# Side-chain swaps in a minibinder against a Cellvibrio acetyltransferase

A glutamate stands out on the helical part of this binding site, a lone charge among glutamines and nonpolar side chains. It belongs to the target, a putative GNAT-family acetyltransferase from Cellvibrio, of which the sequence below may be one domain.

Target: MISLEHAQLRLMTPADLIAVIQIQAEAYVDEMLESQEVIAARLANVADTSWVVECAGQVCAYLVAYLSQANSVTPWGSEFAHKPDADTFYLHDLAVSHRAKGLRMGPWLIAGVFDQMRERGLRRAALVSVQDSQGFWSKLGFRVVDQLAPEQVRHLQTYTGPAVYMQCDL

Starting binder, 64 residues: QRPSFEEQVEQLIEPLIKAIARLARSGMSPEEKAERLPKILEANLKIYEALKEADEERKAAEQQ

Predicted starting complex, target first:
């Protein structure tokens, strides 16, 4: 039985990538799935901001993130790396396996990661909300930011379906 | 509960097939496809190698 009492938040490794691929397939529509090459390249670039939650030897959730600048939107499917002079913790992809549904593992993971980012001196987090997830992020303190430069609006438009850019204070 | 090394390797097959099929059906130029295919194969191999290394480490630890 999966339980938060025995959950371990740790950095992602290449051996976790098959679980990441499987959990992504559970969480997103086919049009939003990313290939192994994209997922592996991202881990190589931002391993220090890529996490999994492990329960009883099984990976049950993941977060892929990077350090960025405010109001900067990464186009869907692109590779990324930490940006210079970063002031913003950008959450790219968070997913929880159906095996861990109903345990509030997402909020638990986010709280743990936010503590680490505050210790590093970051004061802001940001993301693109997709698949009707705006309510989830709003409860965690994120607010919609709708005054983006035209280039960033074009990047936002690369996401499937309705998508909004959101920020919160850490 | 933990899948065996062989089960994990089997789990790589369908995602690889899907990635190759998406590339084949894409509107990318032949040049772009030729550039992308080796990257897909290399990524899959690196995941396999990571699984193999993790399995070897686990087996060594179990013999301690």

Nothing here was measured: all structures and binding effects were computational predictions.

The binder laid two helices against the site. The first met target Ile18, Ile21, Gln22 and Gln36. The second ran from target Glu37, which formed a salt bridge with binder Arg36, to target Pro14 and Ala15. Every swap below was made in the binder, and each trial was compared with the parent, the best design up to that point.

## Trial 1: Gln1Phe, Leu16Phe and Ala43Gly

This trial changed glutamine 1 to phenylalanine, leucine 16 to phenylalanine and alanine 43 to glycine. Gln1 had a backbone hydrogen bond to target Gln58, Leu16 grazed target Gln36, and Ala43 rested against target Gln36 and Glu37. All told, the variant was predicted to bind more weakly. No reliable complex emerged. Glycine may have loosened the second helix, but either aromatic ring could also have been responsible.

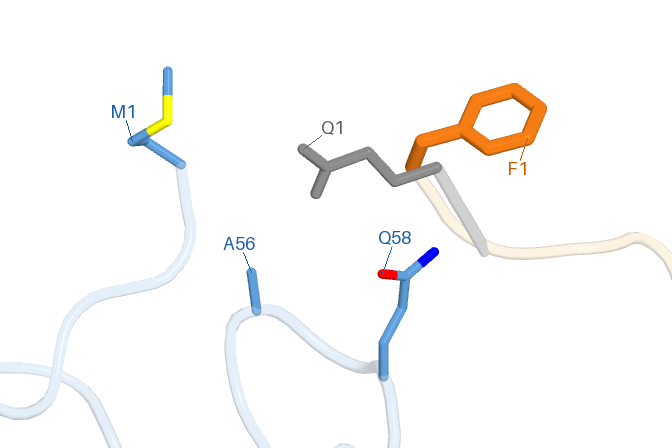
Glutamine 1 to phenylalanine near target Met1, Ala56 and Gln58, with the old side chain gray, the new one orange and target residues blue. Only one of the repeated predictions is pictured each time, with dashes for its possible hydrogen bonds; a bond that most other predictions lack is treated as absent in the text.

## Trial 2: Ala54Met

Changing alanine 54 to methionine lengthened a second-helix side chain that had only brushed target Ala15. Predicted binding worsened. The binder could not be placed with confidence, and so marginal a contact did little to explain why.

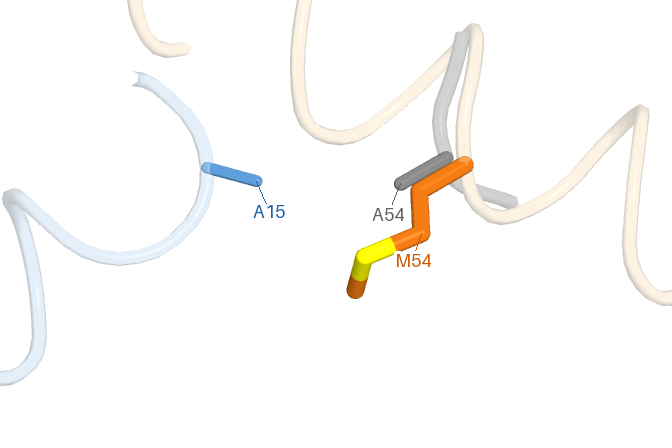
Alanine 54 to methionine beside target Ala15.

## Trial 3: Pro15Asn, Leu16Val and Ala54Tyr

The swaps were proline 15 to asparagine, leucine 16 to valine and alanine 54 to tyrosine. Pro15 had lain against target Ile21 with a backbone hydrogen bond to target Gln36, while Leu16 and Ala54 were peripheral. The models suggested that this binder might well bind just as before.

Asn15 leaned on target Gln36, and Val16 and Tyr54 stayed peripheral. Binder Gln11 gained a hydrogen bond to target Gln22 and binder Ile47 reached target Ile18, but Ala43 and Ile47 drew away from target Gln36. Gains and losses perhaps cancelled. Since tyrosine was tolerated here, size alone was unlikely to explain the methionine result at position 54.

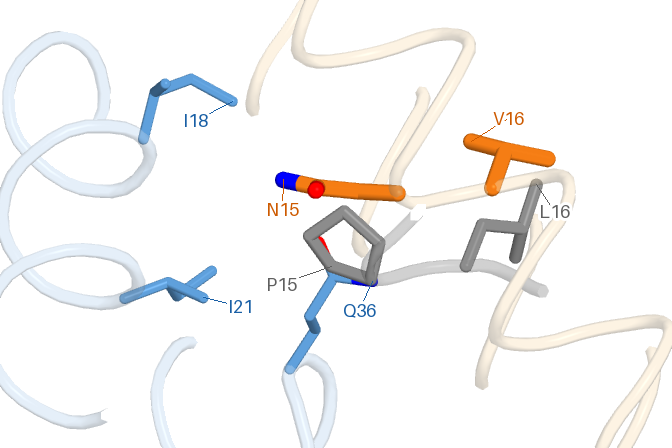
Proline 15 to asparagine and leucine 16 to valine, with target Ile18, Ile21 and Gln36.

## Trial 4: Gln11Glu

Swapping glutamine 11 to glutamate charged a first-helix position that had rested on target Ile18 and Gln22. If tested, the variant was expected to come out behind the parent. It yielded no dependable binding pose. The two side chains have nearly the same shape, so the likely problem was charge: a carboxylate is costly to strip of water beside an isoleucine.

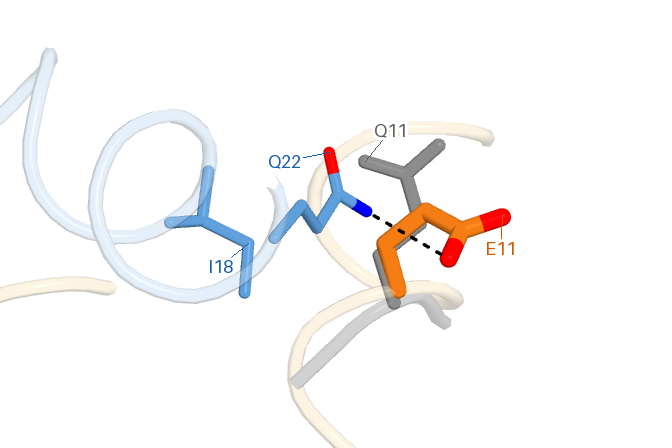
Glutamine 11 to glutamate beside target Ile18 and Gln22.

## Trial 5: Glu14Lys

Changing glutamate 14 to lysine reversed a charge on the first helix, at a position with no lasting target contact. The variant showed reduced binding in the predictions, and its placement was uncertain. Direct contacts offered no explanation, although the target's many acidic residues evidently did not make added positive charge an automatic benefit.

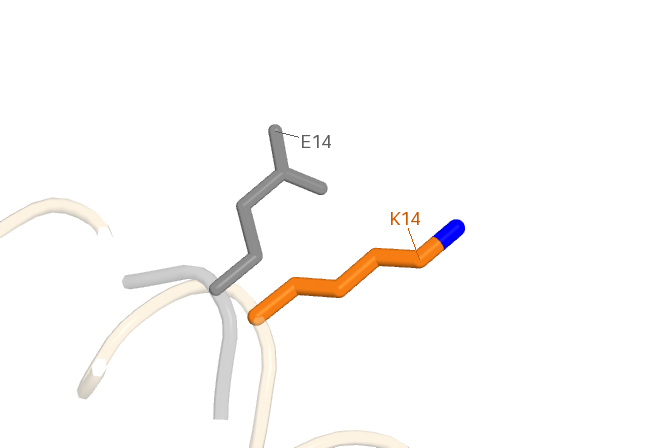
Glutamate 14 to lysine, with no target residue near enough to be drawn.

## Trial 6: Gln1Tyr, Gln11Asn and Ala54Leu

This trial combined glutamine 1 to tyrosine, glutamine 11 to asparagine and alanine 54 to leucine. The old residues had met target Gln58, the Ile18 and Gln22 patch, and the edge of Ala15, respectively. Engineered into the parent, the swaps loosened predicted binding. Again no trustworthy complex formed. Both variants with an aromatic first residue had fared poorly, but neither isolated that swap.

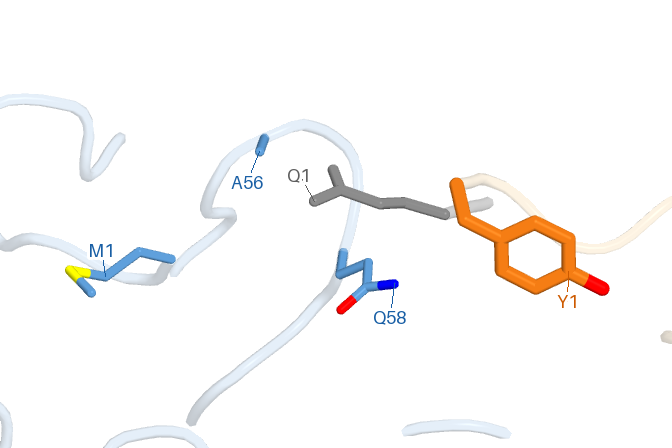
Glutamine 1 to tyrosine near target Met1, Ala56 and Gln58.

## Trial 7: Pro15Ala, Ile40Leu and Ala43Leu

The changes were proline 15 to alanine, isoleucine 40 to leucine and alanine 43 to leucine. Pro15 had met target Ile21 and Gln36, Ile40 had skimmed target Glu37, and Ala43 had sat against target Gln36 and Glu37. Taken together, they gave weaker computed binding, with no convincing pose. Leucine may have been too large for the space that Ala43 filled, though the other swaps could have contributed.

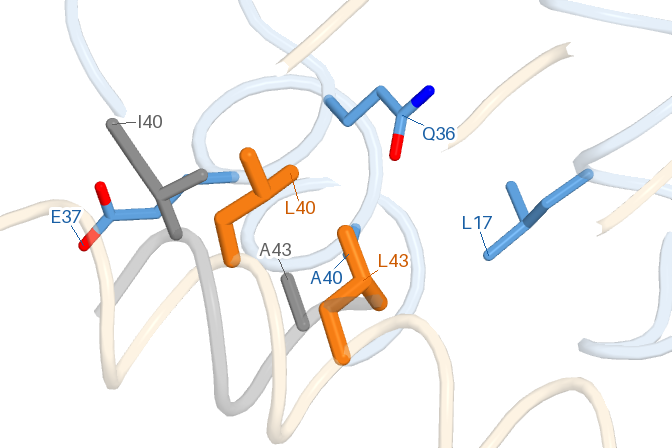
Alanine 43 to leucine and isoleucine 40 to leucine, with target Leu17, Gln36, Glu37 and Ala40.

## Trial 8: Lys46Tyr

Changing lysine 46 to tyrosine put a ring on the second helix, where the lysine had made no consistent target contact. Predicted binding improved, and this variant became the parent.

Tyr46 settled against target Pro14 and Ala40, while binder Ile47 lost touch with target Gln36. Aromatic rings stack well on proline, and the gain probably came from covering nonpolar surface that the flexible, charged lysine had left unused.

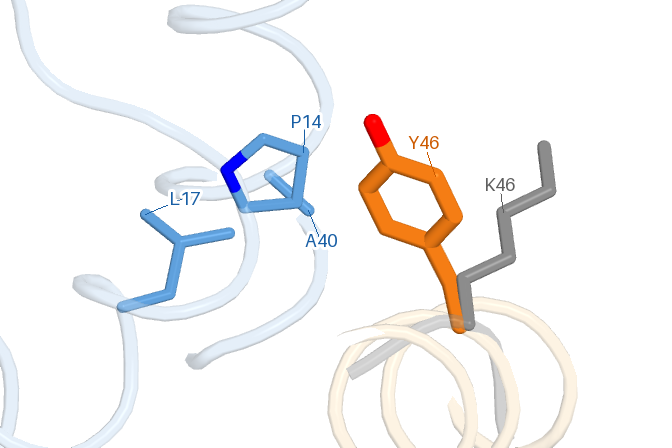
Lysine 46 to tyrosine, with target Pro14, Leu17 and Ala40.

## Trial 9: Leu51Val

Swapping leucine 51 to valine shortened a second-helix side chain that, in this parent, reached both target Ala15 and Ile18. By the models, the binder might well bind less avidly. Val51 kept only the Ala15 contact, and binder Gln11 also slipped off target Ile18. In this background, the isoleucine was probably left too exposed.

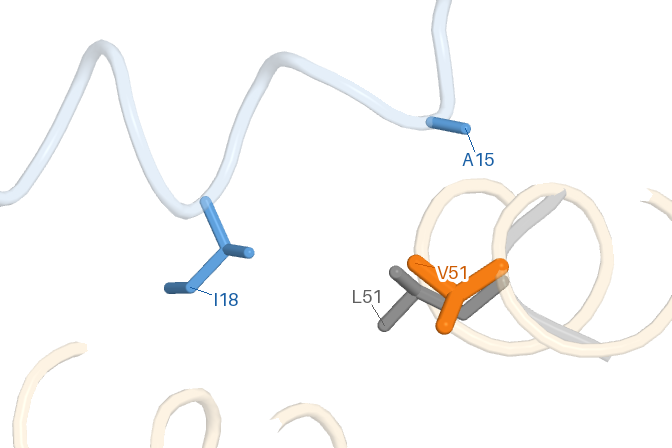
Leucine 51 to valine beside target Ala15 and Ile18.

## Trial 10: Asn44Asp, Tyr46Glu and Ala54Glu

Acids entered the second helix through asparagine 44 to aspartate, tyrosine 46 to glutamate and alanine 54 to glutamate. Asn44 had hydrogen-bonded to target Gln36, Tyr46 had covered target Pro14 and Ala40, and Ala54 had grazed target Ala15. The variant was predicted to trail the parent in a test.

Asp44 kept the hydrogen bond and Glu54 remained marginal, but Glu46 scarcely reached the tyrosine's partners. Losing the ring was a plausible cause, though not separable from the added negative charge.

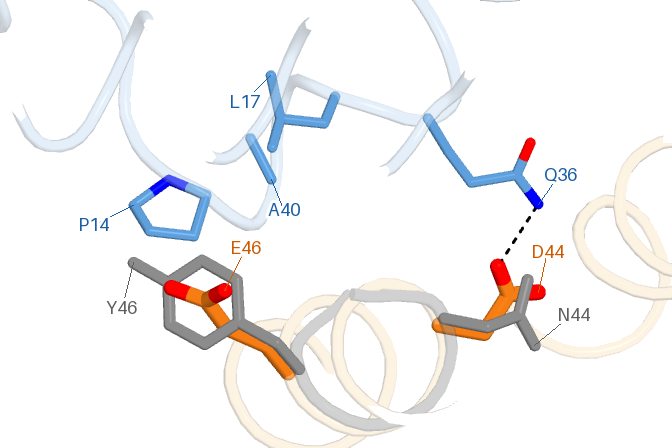
Tyrosine 46 to glutamate and asparagine 44 to aspartate, with target Pro14, Leu17, Gln36 and Ala40.

## Trial 11: Pro15Leu, Met28Glu and Glu56Arg

This trial changed proline 15 to leucine, methionine 28 to glutamate and glutamate 56 to arginine. Pro15 had rested on target Ile21, whereas Met28, in a loop, and Glu56, on the second helix, had no regular partners on the target. The variant showed greatly improved predicted binding, and all three swaps were carried forward.

Leu15 spanned target Ile18 and Ile21. Binder Ile47 also reached target Ile18, while binder Ala43 left target Gln36. Glu28 and Arg56 stayed out of the interface. Leucine suits a pair of isoleucines and, unlike proline, can donate a backbone hydrogen bond within its helix. It was the likeliest contributor, but was never tried alone.

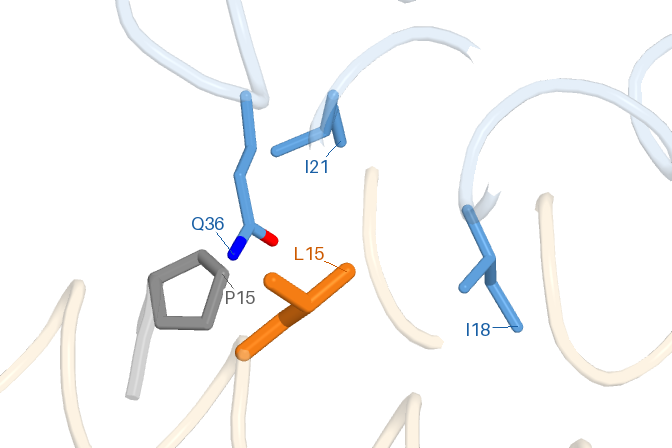
Proline 15 to leucine, with target Ile18, Ile21 and Gln36.

## Trial 12: Gln1Ser

Swapping glutamine 1 to serine trimmed the terminal residue, which in this parent only flanked target Met1, Ala56 and Gln58. Built into the parent, it preserved predicted binding and was not retained. Ser1 made a backbone hydrogen bond to target Gln58, which was probably worth little at a mobile chain end.

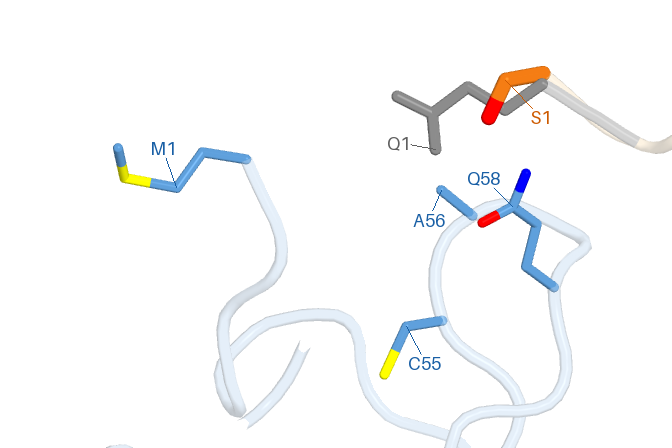
Glutamine 1 to serine, with target Met1, Cys55, Ala56 and Gln58.

## Trial 13: Leu12Ile, Leu15Met and Ala50Gln

The swaps were leucine 12 to isoleucine, leucine 15 to methionine and alanine 50 to glutamine. Leu12 had touched target Ile18, Leu15 target Ile18 and Ile21, and Ala50 target Pro14 and Ala15. Overall, the variant was predicted to bind far more weakly.

Ile12 and Met15 kept those partners, Met15 added contact and a backbone hydrogen bond with target Gln36, and binder Asn44 hydrogen-bonded to it too. However, Gln50 lost target Ala15, and binder Tyr46 lost target Ala40. A larger polar residue at 50 may have disturbed a close fit, though the blame could not be assigned. The new hydrogen bonds did not compensate.

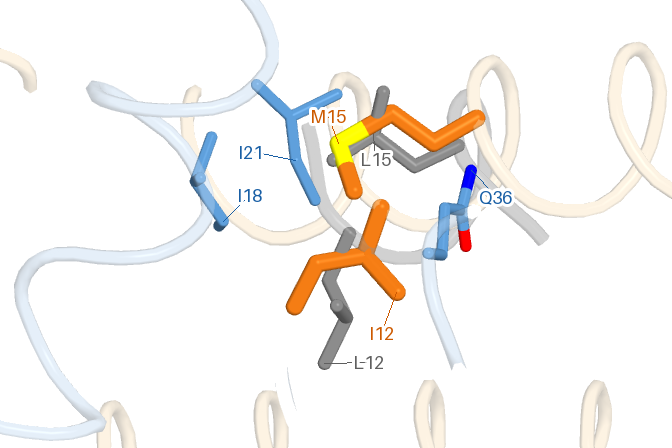
Leucine 15 to methionine and leucine 12 to isoleucine, with target Ile18, Ile21 and Gln36.

## Trial 14: Leu51Val

The change of leucine 51 to valine returned, now in the parent carrying Leu15, Glu28 and Arg56. Leu51 again touched target Ala15 and Ile18. Computed binding improved, and the variant became the parent.

Val51 touched only target Ala15, as before. Binder Ala43 regained target Gln36, and binder Tyr46 lost target Ala40. With binder Leu15 and Ile47 now covering target Ile18, the leucine's reach may have become unnecessary, and a shorter side chain may have let the helix settle. The same swap thus had opposite effects in two backgrounds.

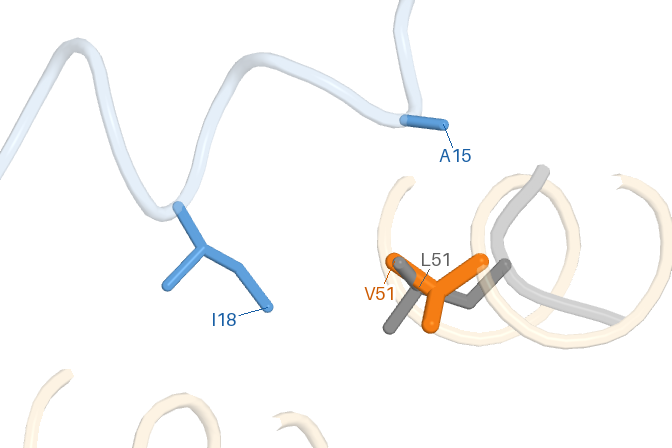
Leucine 51 to valine, with target Ala15 and Ile18.

## Trial 15: Arg22Lys

Changing arginine 22 to lysine kept the charge at a first-helix position that had grazed target Leu33. The predictions indicated that the binder might well bind just as before, and the parent stood. Lys22 brushed target Asp30 and Leu33, apparently too lightly to matter.

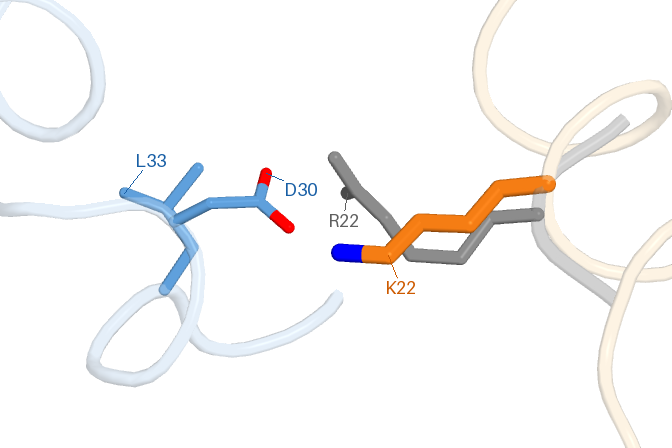
Arginine 22 to lysine near target Asp30 and Leu33.

## Trial 16: Leu16Lys, Ile40Met and Ile47Thr

This trial combined leucine 16 to lysine, isoleucine 40 to methionine and isoleucine 47 to threonine. Leu16 had skirted target Gln36, Ile40 had skirted target Gln36 and Glu37, and Ile47 had lain against target Leu17 and Ile18. If tested, the variant was expected to fall behind the parent.

Lys16 made no stable contact, and Met40 leaned on target Glu37. Thr47 kept target Ile18 but lost Leu17, and both it and binder Ala43 formed hydrogen bonds to target Gln36. Trading nonpolar cover for polar bonds was possibly a poor exchange, although the swaps were not separated.

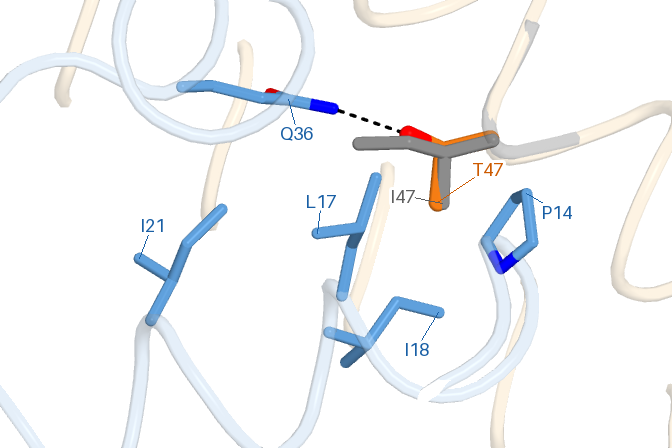
Isoleucine 47 to threonine, with target Pro14, Leu17, Ile18, Ile21 and Gln36.

## Trial 17: Gln1Leu, Gln11Ala and Ala43Ser

The changes were glutamine 1 to leucine, glutamine 11 to alanine and alanine 43 to serine. Gln1 had backbone hydrogen bonds with target Ala56 and Gln58, Gln11 touched target Ile18, and Ala43 met target Gln36 and Glu37. The variant showed essentially unchanged predicted binding and was set aside.

Leu1 kept the bond to target Gln58, Ala11 only grazed target Ile18 and Gln22, and Ser43 hydrogen-bonded to target Gln36 while staying against Glu37. Serine was evidently small enough to fit. The tolerance of alanine at 11 suggested that glutamate had done harm through its charge more than through the loss of glutamine.

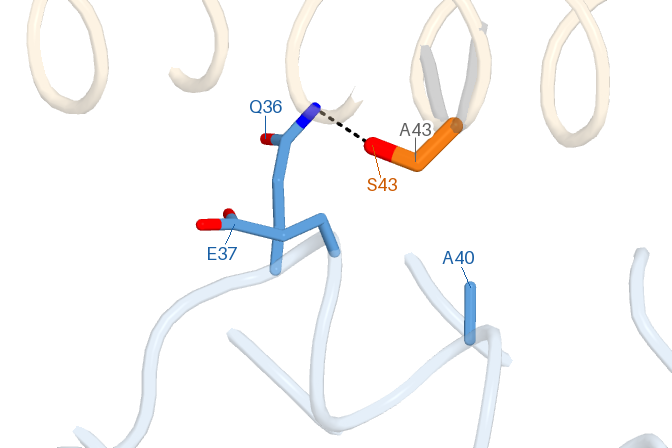
Alanine 43 to serine, with target Gln36, Glu37 and Ala40.

## Trial 18: Gln1Ser

The swap of glutamine 1 to serine was repeated, this time with Gln1 making backbone hydrogen bonds to target Ala56 and Gln58. Introduced into the parent, it left predicted binding about level and was not kept. Ser1 lost the bond to target Ala56 but added a side-chain bond to Gln58, seemingly an even trade.

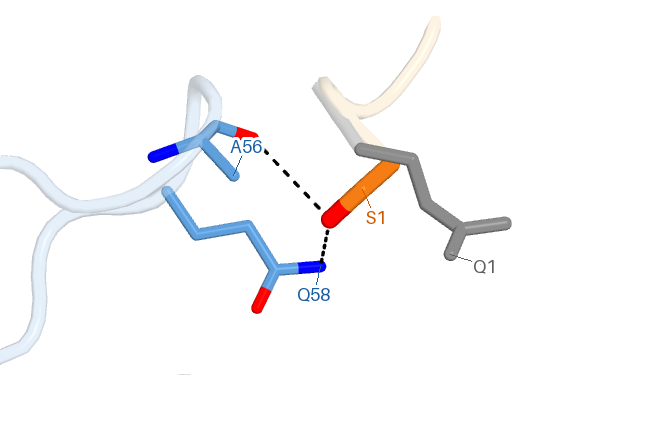
Glutamine 1 to serine beside target Ala56 and Gln58.

## The final design

The best design came from trial 14 and carried Leu15, Glu28, Tyr46, Val51 and Arg56. It was predicted to bind far better than the starting binder, with a confidently modelled interface.

Final binder: QRPSFEEQVEQLIELLIKAIARLARSGESPEEKAERLPKILEANLYIYEAVKEADRERKAAEQQ

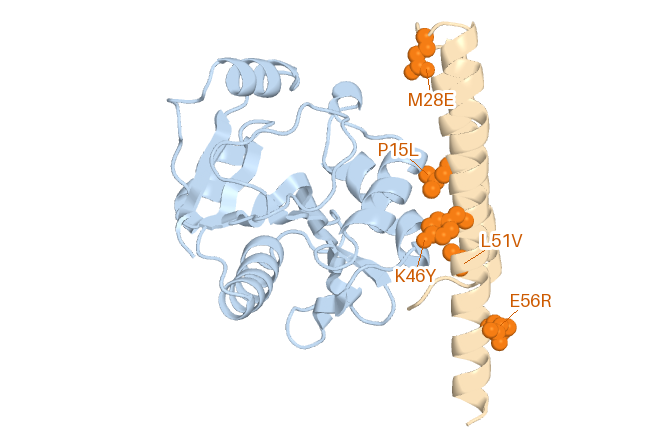
The final complex, with the target pale blue, the binder pale orange and the side chains that differ from the start as orange spheres.

## What the target wants from a binder

The predictions favored nonpolar cover of the target helix running from Pro14 to Ile21. Binder Leu12, Leu15 and Ile47, assisted by Gln11, gathered around target Ile18, with Leu15 extending to target Ile21 and Ile47 to target Leu17. An aromatic ring at binder position 46, against target Pro14, was the clearest isolated gain. Alanine suited position 50, and valine was preferred at 51 only in the background where target Ile18 had other cover.

On the polar side, the favored designs kept binder Arg36 and Lys39 against target Glu37, and a small residue, alanine or serine, at 43. Binder Arg2 formed a salt bridge with target Glu54 and touched Gly57. Positions 2, 36 and 39 were never varied, so their value was inferred from contacts alone. Position 1 accepted glutamine, serine or leucine, and position 22 either arginine or lysine.

The predictions argued against glutamate at binder position 11, lysine at 14 and methionine at 54. Less certainly, because these came in combinations, they disfavored aromatics at 1, glycine or leucine at 43, an acid at 46 and polar residues at 47 or 50. Extra hydrogen bonds to target Gln36 never accompanied a predicted gain, so the models favored keeping nonpolar contact over adding such bonds.